# Side-chain recognition between an antibody Fv and a Rib/alpha-like domain

The target was a Rib/alpha-like domain-containing protein from Lactobacillus jensenii, represented by this sequence: MTQRVETDSHGQLPENADSGIKNLGDLPEGTHAVWGQGAQTIVDGMKPGETKDVPATIEFPDGSTKDVTIPVYKTSTRDQGTLNLPTDKVPVDDTKHITDEDKGKVIDNVKKSNPDKDITDAHVDDDGTFHGKVDGQDVVVPGTETVVEKQKESLNPPTDKVPVDDTKHITDEDK

The starting binder was an antibody Fv with these heavy and light variable domains: VH: QVQLQQSGAELVKPGASVKLSCKASGYDFTDYIMNWVRQRPEQGLEWIGWIFLKYDLTQYNEKFKGKATLTTDTSSSTAYMQLSRLTSEDSAVYFCARVQNDNTFGYWGQGTLVTVSA VL: DIVMTQSPATLSVTPGDRVSLSCRASQSIIHLLHWYQQKSHESPRLLIKYASKLASGIPSRFSGSGSGSDFTLSINSVEPEDVGVYYCQNMKTDPTTFGAGTKLELK

Modelled complex:
């Protein structure tokens, strides 16, 4: 089974595809994954903030292989170098389907962390990914930096920022 | 079973264009990259380019940009390569080859001979 | 583009000989190298994948080794049907590139 891979800030895939294999440590020792033909070319044609399935192959130690597709999210150099990441993440019920109200909070948080920048054309995808322009250049902040799934606990009093954490945290490597 | 059936030999004059075909069967045509490879007489294999219908992408070897154009017809599961402004240097066998599960060129067409002669 | 350099260009052998064919990449391609055999008037056939893994249906007299930028195809006892041209292929990068080939022929 596969999991999402993110490019580096220059839109480059990791050298191998191991990080796209869910539970790799449960597979036979020596199992690894390689990107298929054209993988970086597919990513090069993506817009920042897009996710597309990219071909890869799992190699098992006995020499057998399995074709997979790995969802790849493209970041850009502008995610990190043009905007400060928001210091606050918006707590949401579902990080894949955020509300219009929560999208507004994401925009506010990005602007709050970038008070000296003139951000135009701001909008947010359903997964919390922020898009905008600074000095005519497209900028993107991935949803992993803008929203967080609400913790069960908490201890949750009123709102806010409370116990924010990564997505619904479970011990160990289980997501 | 995967099969790649290429069109028949072509005899053409310099300056003409030719469109070669590679009909695929035995797999989902949109899910795999199709490559094209040239082999001139007494010479090695030269990669021309690939086409990936799933994302409407092509990639060309720089030396073949402007010479080769790759397209597909999904309804007939056929990949095409048009070669333009042919010269005698374009006389060669042209192969299609599909990338396989293990990221290899495991399935090859039988090749199409193109002869460019005045 | 990664340049693949094969040597020798031609290798004349006697059946039963042990032979090695060299392939060098202009920069590291890790283990992402494949070997193909092409007999006269045929399409290429995959021999070795990922530098060292024997492809399905290929006789065990063929083997591959190497990683990084230096690779070797070995035939431990050449048979007459092994006559043909052997190509290495870089599959780490776009564009994929082939070596110029090593022609194996009988003395």
């Amino acid at each position: 089974m596969t999991q999402r891979v993110e490019t580096d800030s220059h839109g480059q895939l990791p050298e191998n595809a191991d990080s796209g294999i869910k539970n790799l440590g449960d597979l036979p020792e020596g199992t690894h994954a390689v990107w298929g033909q054209g993988a970086q070319t597919i990513v090069d044609g993506m817009k920042p903030g897009e996710t597309k399935d990219v071909p890869a192959t799992i190699e098992f130690p006995d020499g057998s292989t399995k074709d997979v597709t790995i969802p790849v999210y493209k970041t850009s150099t502008r995610d990190q170098g043009t905007l400060n990441l928001p210091t606050d993440k918006v707590p949401v019920d579902d990080t894949k389907h955020i509300t219009d109200e929560d999208k507004g909070k994401v925009i506010d948080n990005v602007k709050k962390s970038n008070p000296d920048k003139d951000i135009t054309d701001a909008h947010v995808d359903d997964d919390g990914t922020f898009h905008g322009k600074v000095d005519g250049q497209d900028v993107v902040v991935p949803g992993t930096e803008t929203v967080v799934e609400k913790q069960k606990e908490s201890l949750n009093p009123p709102t806010d920022k409370v116990p924010v954490d990564d997505t619904k945290h479970i011990t160990d490597e289980d997501k | 079973q995967v099969q790649l059936q290429q069109s028949g030999a072509e005899l053409v004059k310099p300056g003409a264009s030719v469109k070669l075909s590679c009909k695929a069967s035995g797999y989902d045509f949109t899910d795999y990259i199709m490559n094209w490879v040239r082999q001139r007489p007494e010479q090695g294999l030269e990669w021309i380019g690939w086409i990936f219908l799933k994302y409407d992408l092509t990639q060309y070897n720089e030396k073949f940009k402007g010479k080769a154009t790759l397209t597909t017809d999904t309804s007939s599961s056929t990949a095409y390569m048009q070669l333009s402004r042919l010269t005698s240097e374009d006389s060669a066998v042209y192969f299609c080859a599909r990338v396989q599960n293990d990221n290899t060129f495991g399935y090859w067409g039988q090749g199409t001979l193109v002869t460019v002669s005045a | 583009d990664i340049v693949m350099t094969q040597s020798p260009a031609t290798l004349s052998v006697t059946p039963g000989d042990r032979v090695s064919l060299s392939c060098r990449a202009s920069q590291s391609i890790i283990h992402l190298l494949h070997w193909y055999q092409q007999k006269s008037h045929e399409s290429p056939r995959l021999l070795i994948k990922y530098a060292s893994k024997l492809a399905s249906g290929i006789p065990s007299r063929f083997s591959g080794s190497g990683s990084g930028s230096d690779f070797t195809l070995s035939i431990n006892s050449v048979e007459p049907e092994d006559v043909g041209v052997y190509y290495c292929q870089n599959m780490k990068t776009d564009p994929t590139t082939f070596g110029a080939g090593t022609k194996l022929e009988l003395k």

The site comprised a loop at Gly36–Gly38, helical residues Thr41 and Ile42, and strands bearing Val34, Thr57, Glu59, Thr65 and Asp67. The heavy chain lay over the loop and helix and reached the strands, where the light chain also made contact. Binder residues are labelled heavy or light and numbered sequentially along each chain.

All structures and binding outcomes described here were predicted computationally, not measured. Each candidate was built from and compared with the parent, the best design at that point.

## 1. Light Y50W

Light Y50W was predicted to be tolerated, and the parent was retained. In CDR-L2, tryptophan lay against target Val34 and Glu59 just as tyrosine had. The larger ring found no new partner, which may explain why it brought no advantage.

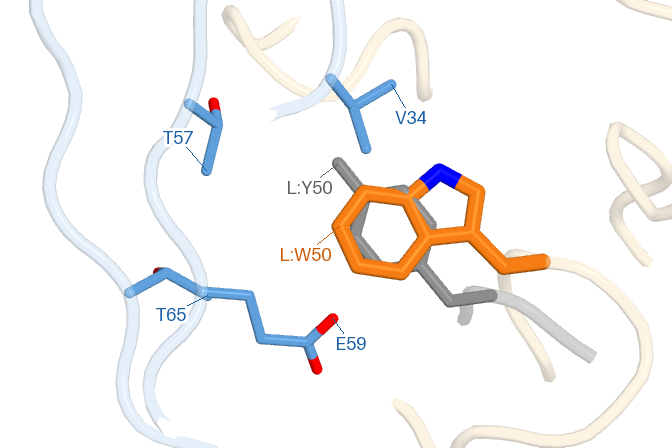
Light Y50W is shown with target Val34, Thr57, Glu59 and Thr65, with the old side chain gray, the new one orange and target residues blue. In every panel, a dashed line is a polar contact in that particular model; the discussion ignores those that don't recur across predictions.

## 2. Heavy L57A and V99P

With heavy L57A and V99P together, the modelled interaction was essentially unchanged, and neither was kept. Heavy Leu57 in CDR-H2 had rested on target Ile42, and heavy Val99 in CDR-H3 on target Gln37. Neither replacement held a steady contact. Gains elsewhere, including a hydrogen bond from light His31 to target His32, may have compensated.

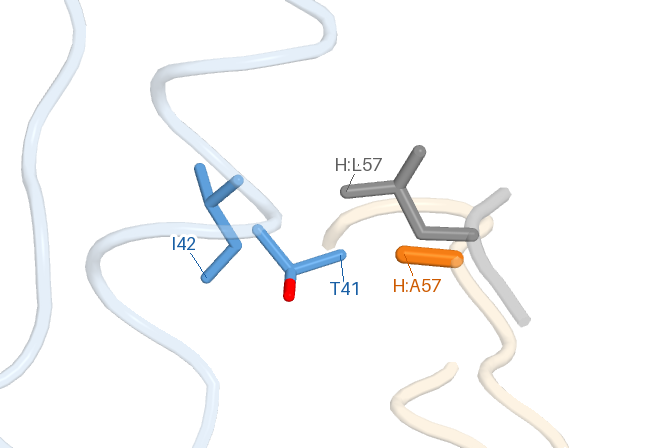
Heavy L57A is shown with target Thr41 and Ile42.

## 3. Heavy N35S

Heavy N35S was predicted to impair binding severely and was discarded. Heavy Asn35 in CDR-H1 had hydrogen-bonded to target Gln37. Serine may be too short to reach that partner, but the complex could not be modelled reliably, so its contacts remained unknown.

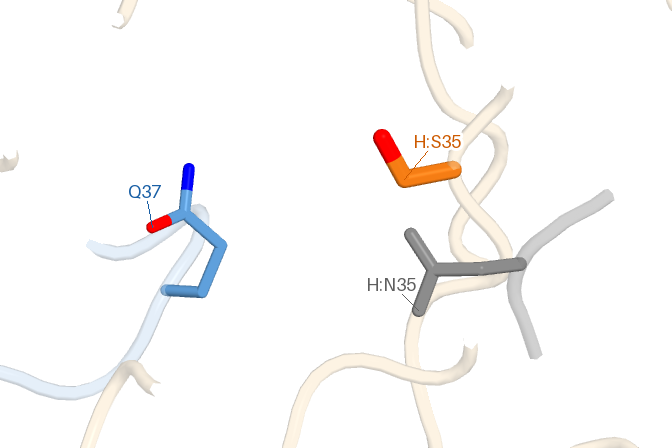
Heavy N35S is shown with target Gln37.

## 4. Light K49Y

The modelled interaction got stronger with light K49Y, and this candidate became the parent. The framework lysine had only grazed target Gly63, and tyrosine made no persistent target contact. Nearby light Lys53, however, gained a hydrogen bond to the Gly63 backbone. The benefit was probably indirect, perhaps through the positioning of CDR-L2.

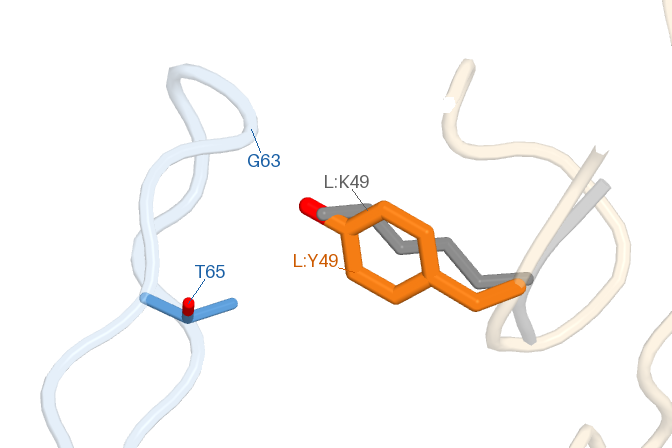
Light K49Y is shown with target Gly63 and Thr65.

## 5. Heavy Y55N

Heavy Y55N was predicted to destabilize the complex and was not adopted. The CDR-H2 tyrosine had lain against target Ile42 and Lys52 while hydrogen-bonding to the backbone of target Asp53. Asparagine only brushed these residues. Although polar, it apparently lacked the reach and broad surface of the phenolic side chain.

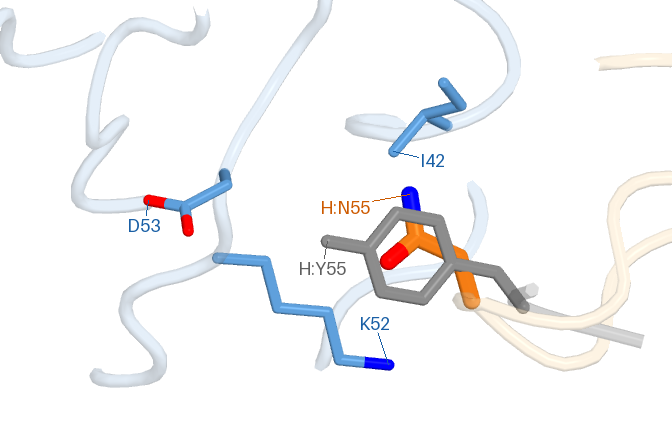
Heavy Y55N is shown with target Ile42, Lys52 and Asp53.

## 6. Heavy W50F

Heavy W50F was predicted to be damaging, so tryptophan stayed. Its indole in CDR-H2 had spanned target Gln37, Gly38 and Thr41, whereas phenylalanine no longer reached Thr41. Heavy Leu57 picked up that contact, but heavy Tyr55 lost target Lys52 and heavy Val99 lost Gln37. The larger ring seemed better suited to bridging loop and helix.

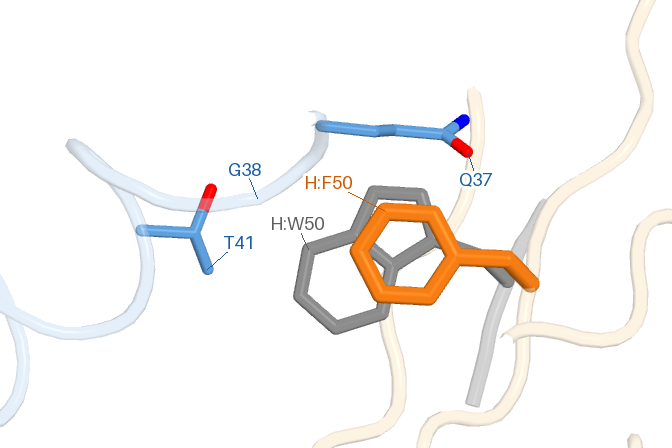
Heavy W50F is shown with target Gln37, Gly38 and Thr41.

## 7. Heavy D102N and light I30N

Heavy D102N combined with light I30N was predicted to improve binding, and both were carried forward. Heavy Asp102 in CDR-H3 had placed a negative charge near target Asp67. The neutral asparagine settled against target Pro55 and Asp67, hydrogen-bonded to the backbone of Ala56 and Val68, and formed a main-chain hydrogen bond with Gln37.

In CDR-L1, light Ile30 had made no steady contact, and asparagine only skimmed target Glu15. Replacing charge repulsion with hydrogen bonds was a plausible source of the gain, but neither mutation was tested alone.

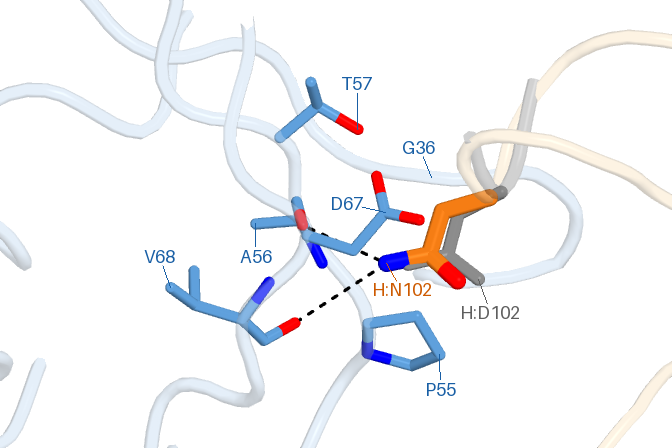
Heavy D102N is shown with target Gly36, Pro55, Ala56, Thr57, Asp67 and Val68.

## 8. Light K53L

Light K53L left predicted binding about the same, and the parent stood. The CDR-L2 lysine had contacted target Thr65, formed a salt bridge with Glu59 and hydrogen-bonded to the Gly63 backbone. Leucine merely rested against Gly63. The polar contacts may have been worth little once the cost of displacing water was paid.

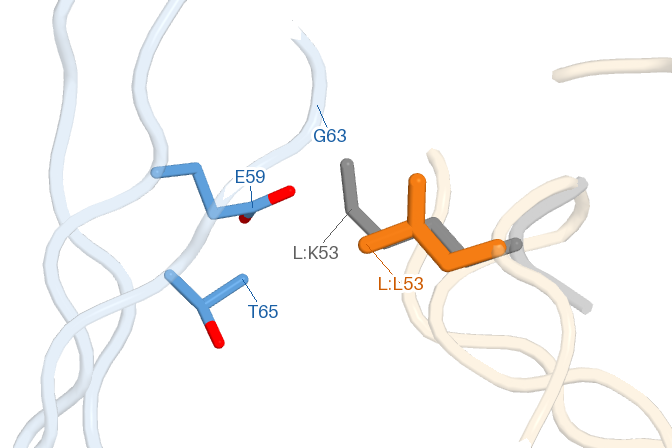
Light K53L is shown with target Glu59, Gly63 and Thr65.

## 9. Light K53R

Light K53R was predicted to be neutral and was not retained. Arginine preserved the salt bridge to target Glu59 and extended the backbone hydrogen bonding from Gly63 to Phe60 and Ser64. Together with the leucine result, this suggested that polar contacts here had little net effect.

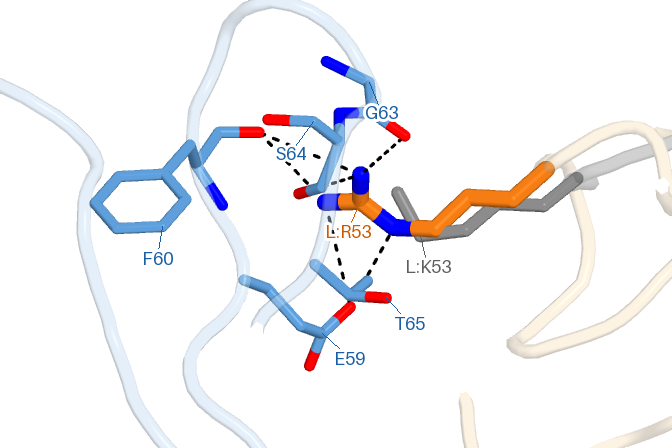
Light K53R is shown with target Glu59, Phe60, Gly63, Ser64 and Thr65.

## 10. Heavy V99F

The modelled interaction got much weaker with heavy V99F, which was dropped. Valine had by now only a marginal contact with target Gln37, while phenylalanine pressed against Gly36 and Gln37. Heavy Asn101 and Asn103 gained contacts, but heavy Asn102 lost its hydrogen bonds to target Gln37 and Ala56 and its contact with Pro55. Since compact proline had been tolerated in an earlier pairing, the bulky ring probably distorted the fit of CDR-H3.

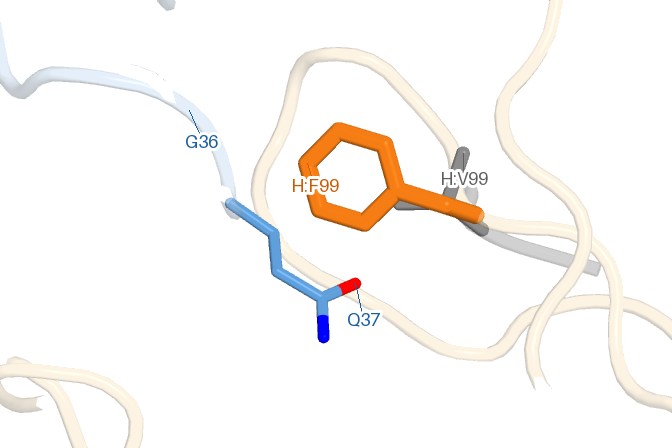
Heavy V99F is shown with target Gly36 and Gln37.

## 11. Heavy F52I and light Y50H

Heavy F52I with light Y50H was predicted to destabilize the complex greatly, and both were rejected. In CDR-H2, isoleucine lost the contact that phenylalanine had made with target Ile42. Light Tyr50 had covered target Val34, Thr57 and Glu59 and hydrogen-bonded to Thr57, whereas histidine engaged only Glu59, with a hydrogen bond. Heavy Asn101 and Asn102 also lost main-chain hydrogen bonds. The damage could not be apportioned between the mutations.

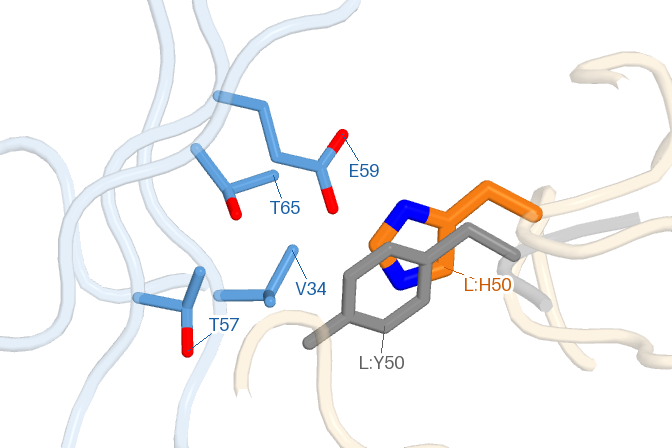
Light Y50H is shown with target Val34, Thr57, Glu59 and Thr65.

## 12. Heavy F52V

Heavy F52V was predicted to impair binding, leaving the parent in place. Like isoleucine, valine failed to maintain contact with target Ile42, and heavy Tyr55 also lost target Lys52. Hydrophobicity alone seemed insufficient, and the ring's reach probably mattered.

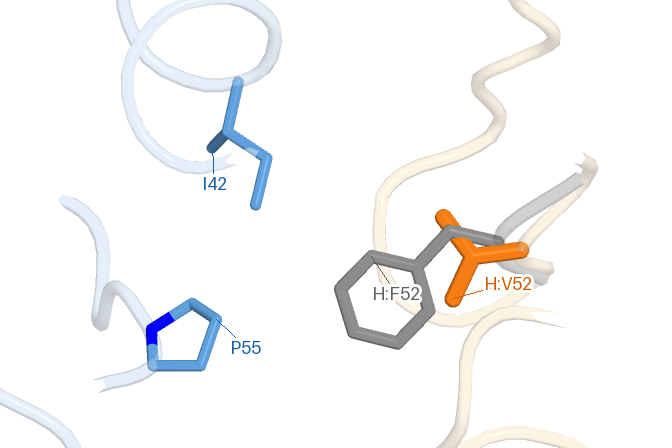
Heavy F52V is shown with target Ile42 and Pro55.

## 13. Light Y50F

Light Y50F was predicted to be advantageous and entered the parent. Removing the hydroxyl sacrificed the hydrogen bond to target Thr57, but the ring kept its contacts with Val34, Thr57 and Glu59 and added Thr65. A plain phenyl ring may sit more closely on these strands, with no polar group to desolvate. That would also fit the lack of gain from tryptophan.

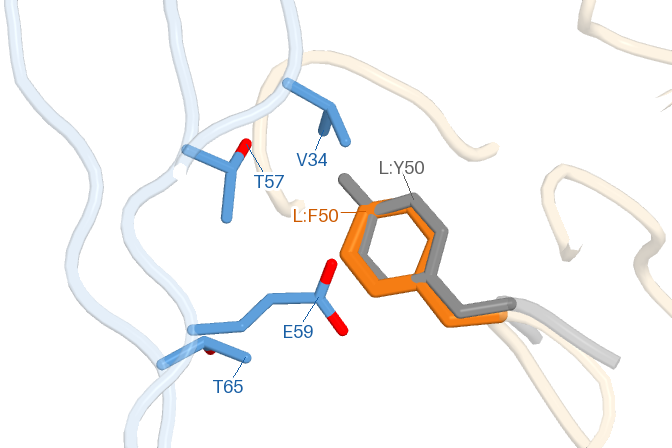
Light Y50F is shown with target Val34, Thr57, Glu59 and Thr65.

## 14. Heavy L57M

The modelled interaction held steady with heavy L57M, so leucine remained. Methionine kept the contact with target Ile42 and also reached Gly45. As alanine had been tolerated alongside heavy V99P, this position appeared to be permissive.

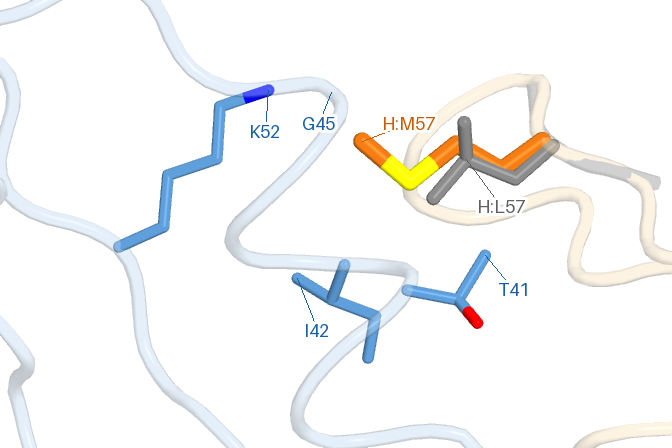
Heavy L57M is shown with target Thr41, Ile42, Gly45 and Lys52.

## 15. Heavy I33A

Heavy I33A weakened the modelled interaction and was set aside. The CDR-H1 isoleucine had leaned on target Gln37, which alanine did not steadily reach. Despite gains by heavy Tyr55 and Val99, heavy Trp50 lost Gln37, heavy Phe52 lost target Ile42 and heavy Tyr55 lost target Lys52. Isoleucine thus seemed to brace the neighbouring aromatic residues as well.

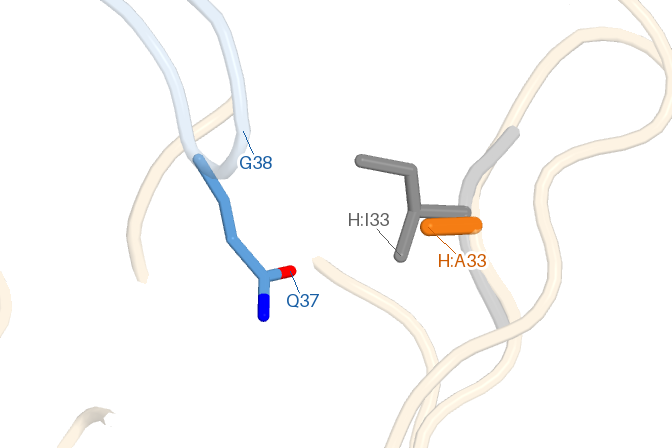
Heavy I33A is shown with target Gln37 and Gly38.

## The resulting design

Candidate 13 was the best overall, carrying heavy D102N and light I30N, K49Y and Y50F. Its interface was modelled with confidence, and it was predicted to bind far better than the starting Fv.

Its sequences were: VH: QVQLQQSGAELVKPGASVKLSCKASGYDFTDYIMNWVRQRPEQGLEWIGWIFLKYDLTQYNEKFKGKATLTTDTSSSTAYMQLSRLTSEDSAVYFCARVQNNNTFGYWGQGTLVTVSA VL: DIVMTQSPATLSVTPGDRVSLSCRASQSINHLLHWYQQKSHESPRLLIYFASKLASGIPSRFSGSGSGSDFTLSINSVEPEDVGVYYCQNMKTDPTTFGAGTKLELK

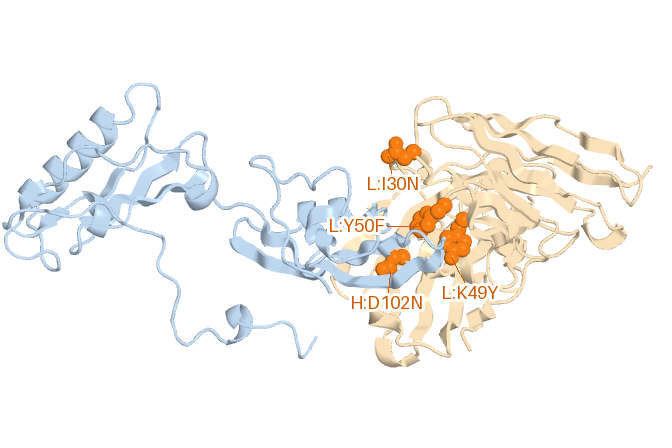
The final complex is shown with the target pale blue, the binder pale orange and side chains that differ from the start as orange spheres.

## What the predictions favored

The predictions favored enclosing target Gln37 with a hydrogen-bonding asparagine at heavy 35, a substantial aliphatic side chain at heavy 33 and tryptophan at heavy 50. Around target Ile42, they preferred the aromatic reach of heavy Phe52 and Tyr55. On the strands, they favored phenylalanine at light 50 and, on evidence from a paired mutation, neutral asparagine at heavy 102 beside target Asp67. Tyrosine at light 49 appeared to help indirectly, while heavy 57 and light 53 accepted varied side chains.

The changes to avoid were smaller side chains at heavy 33, 35, 50, 52 and 55, a bulky ring at heavy 99 and, probably, a negative charge at heavy 102.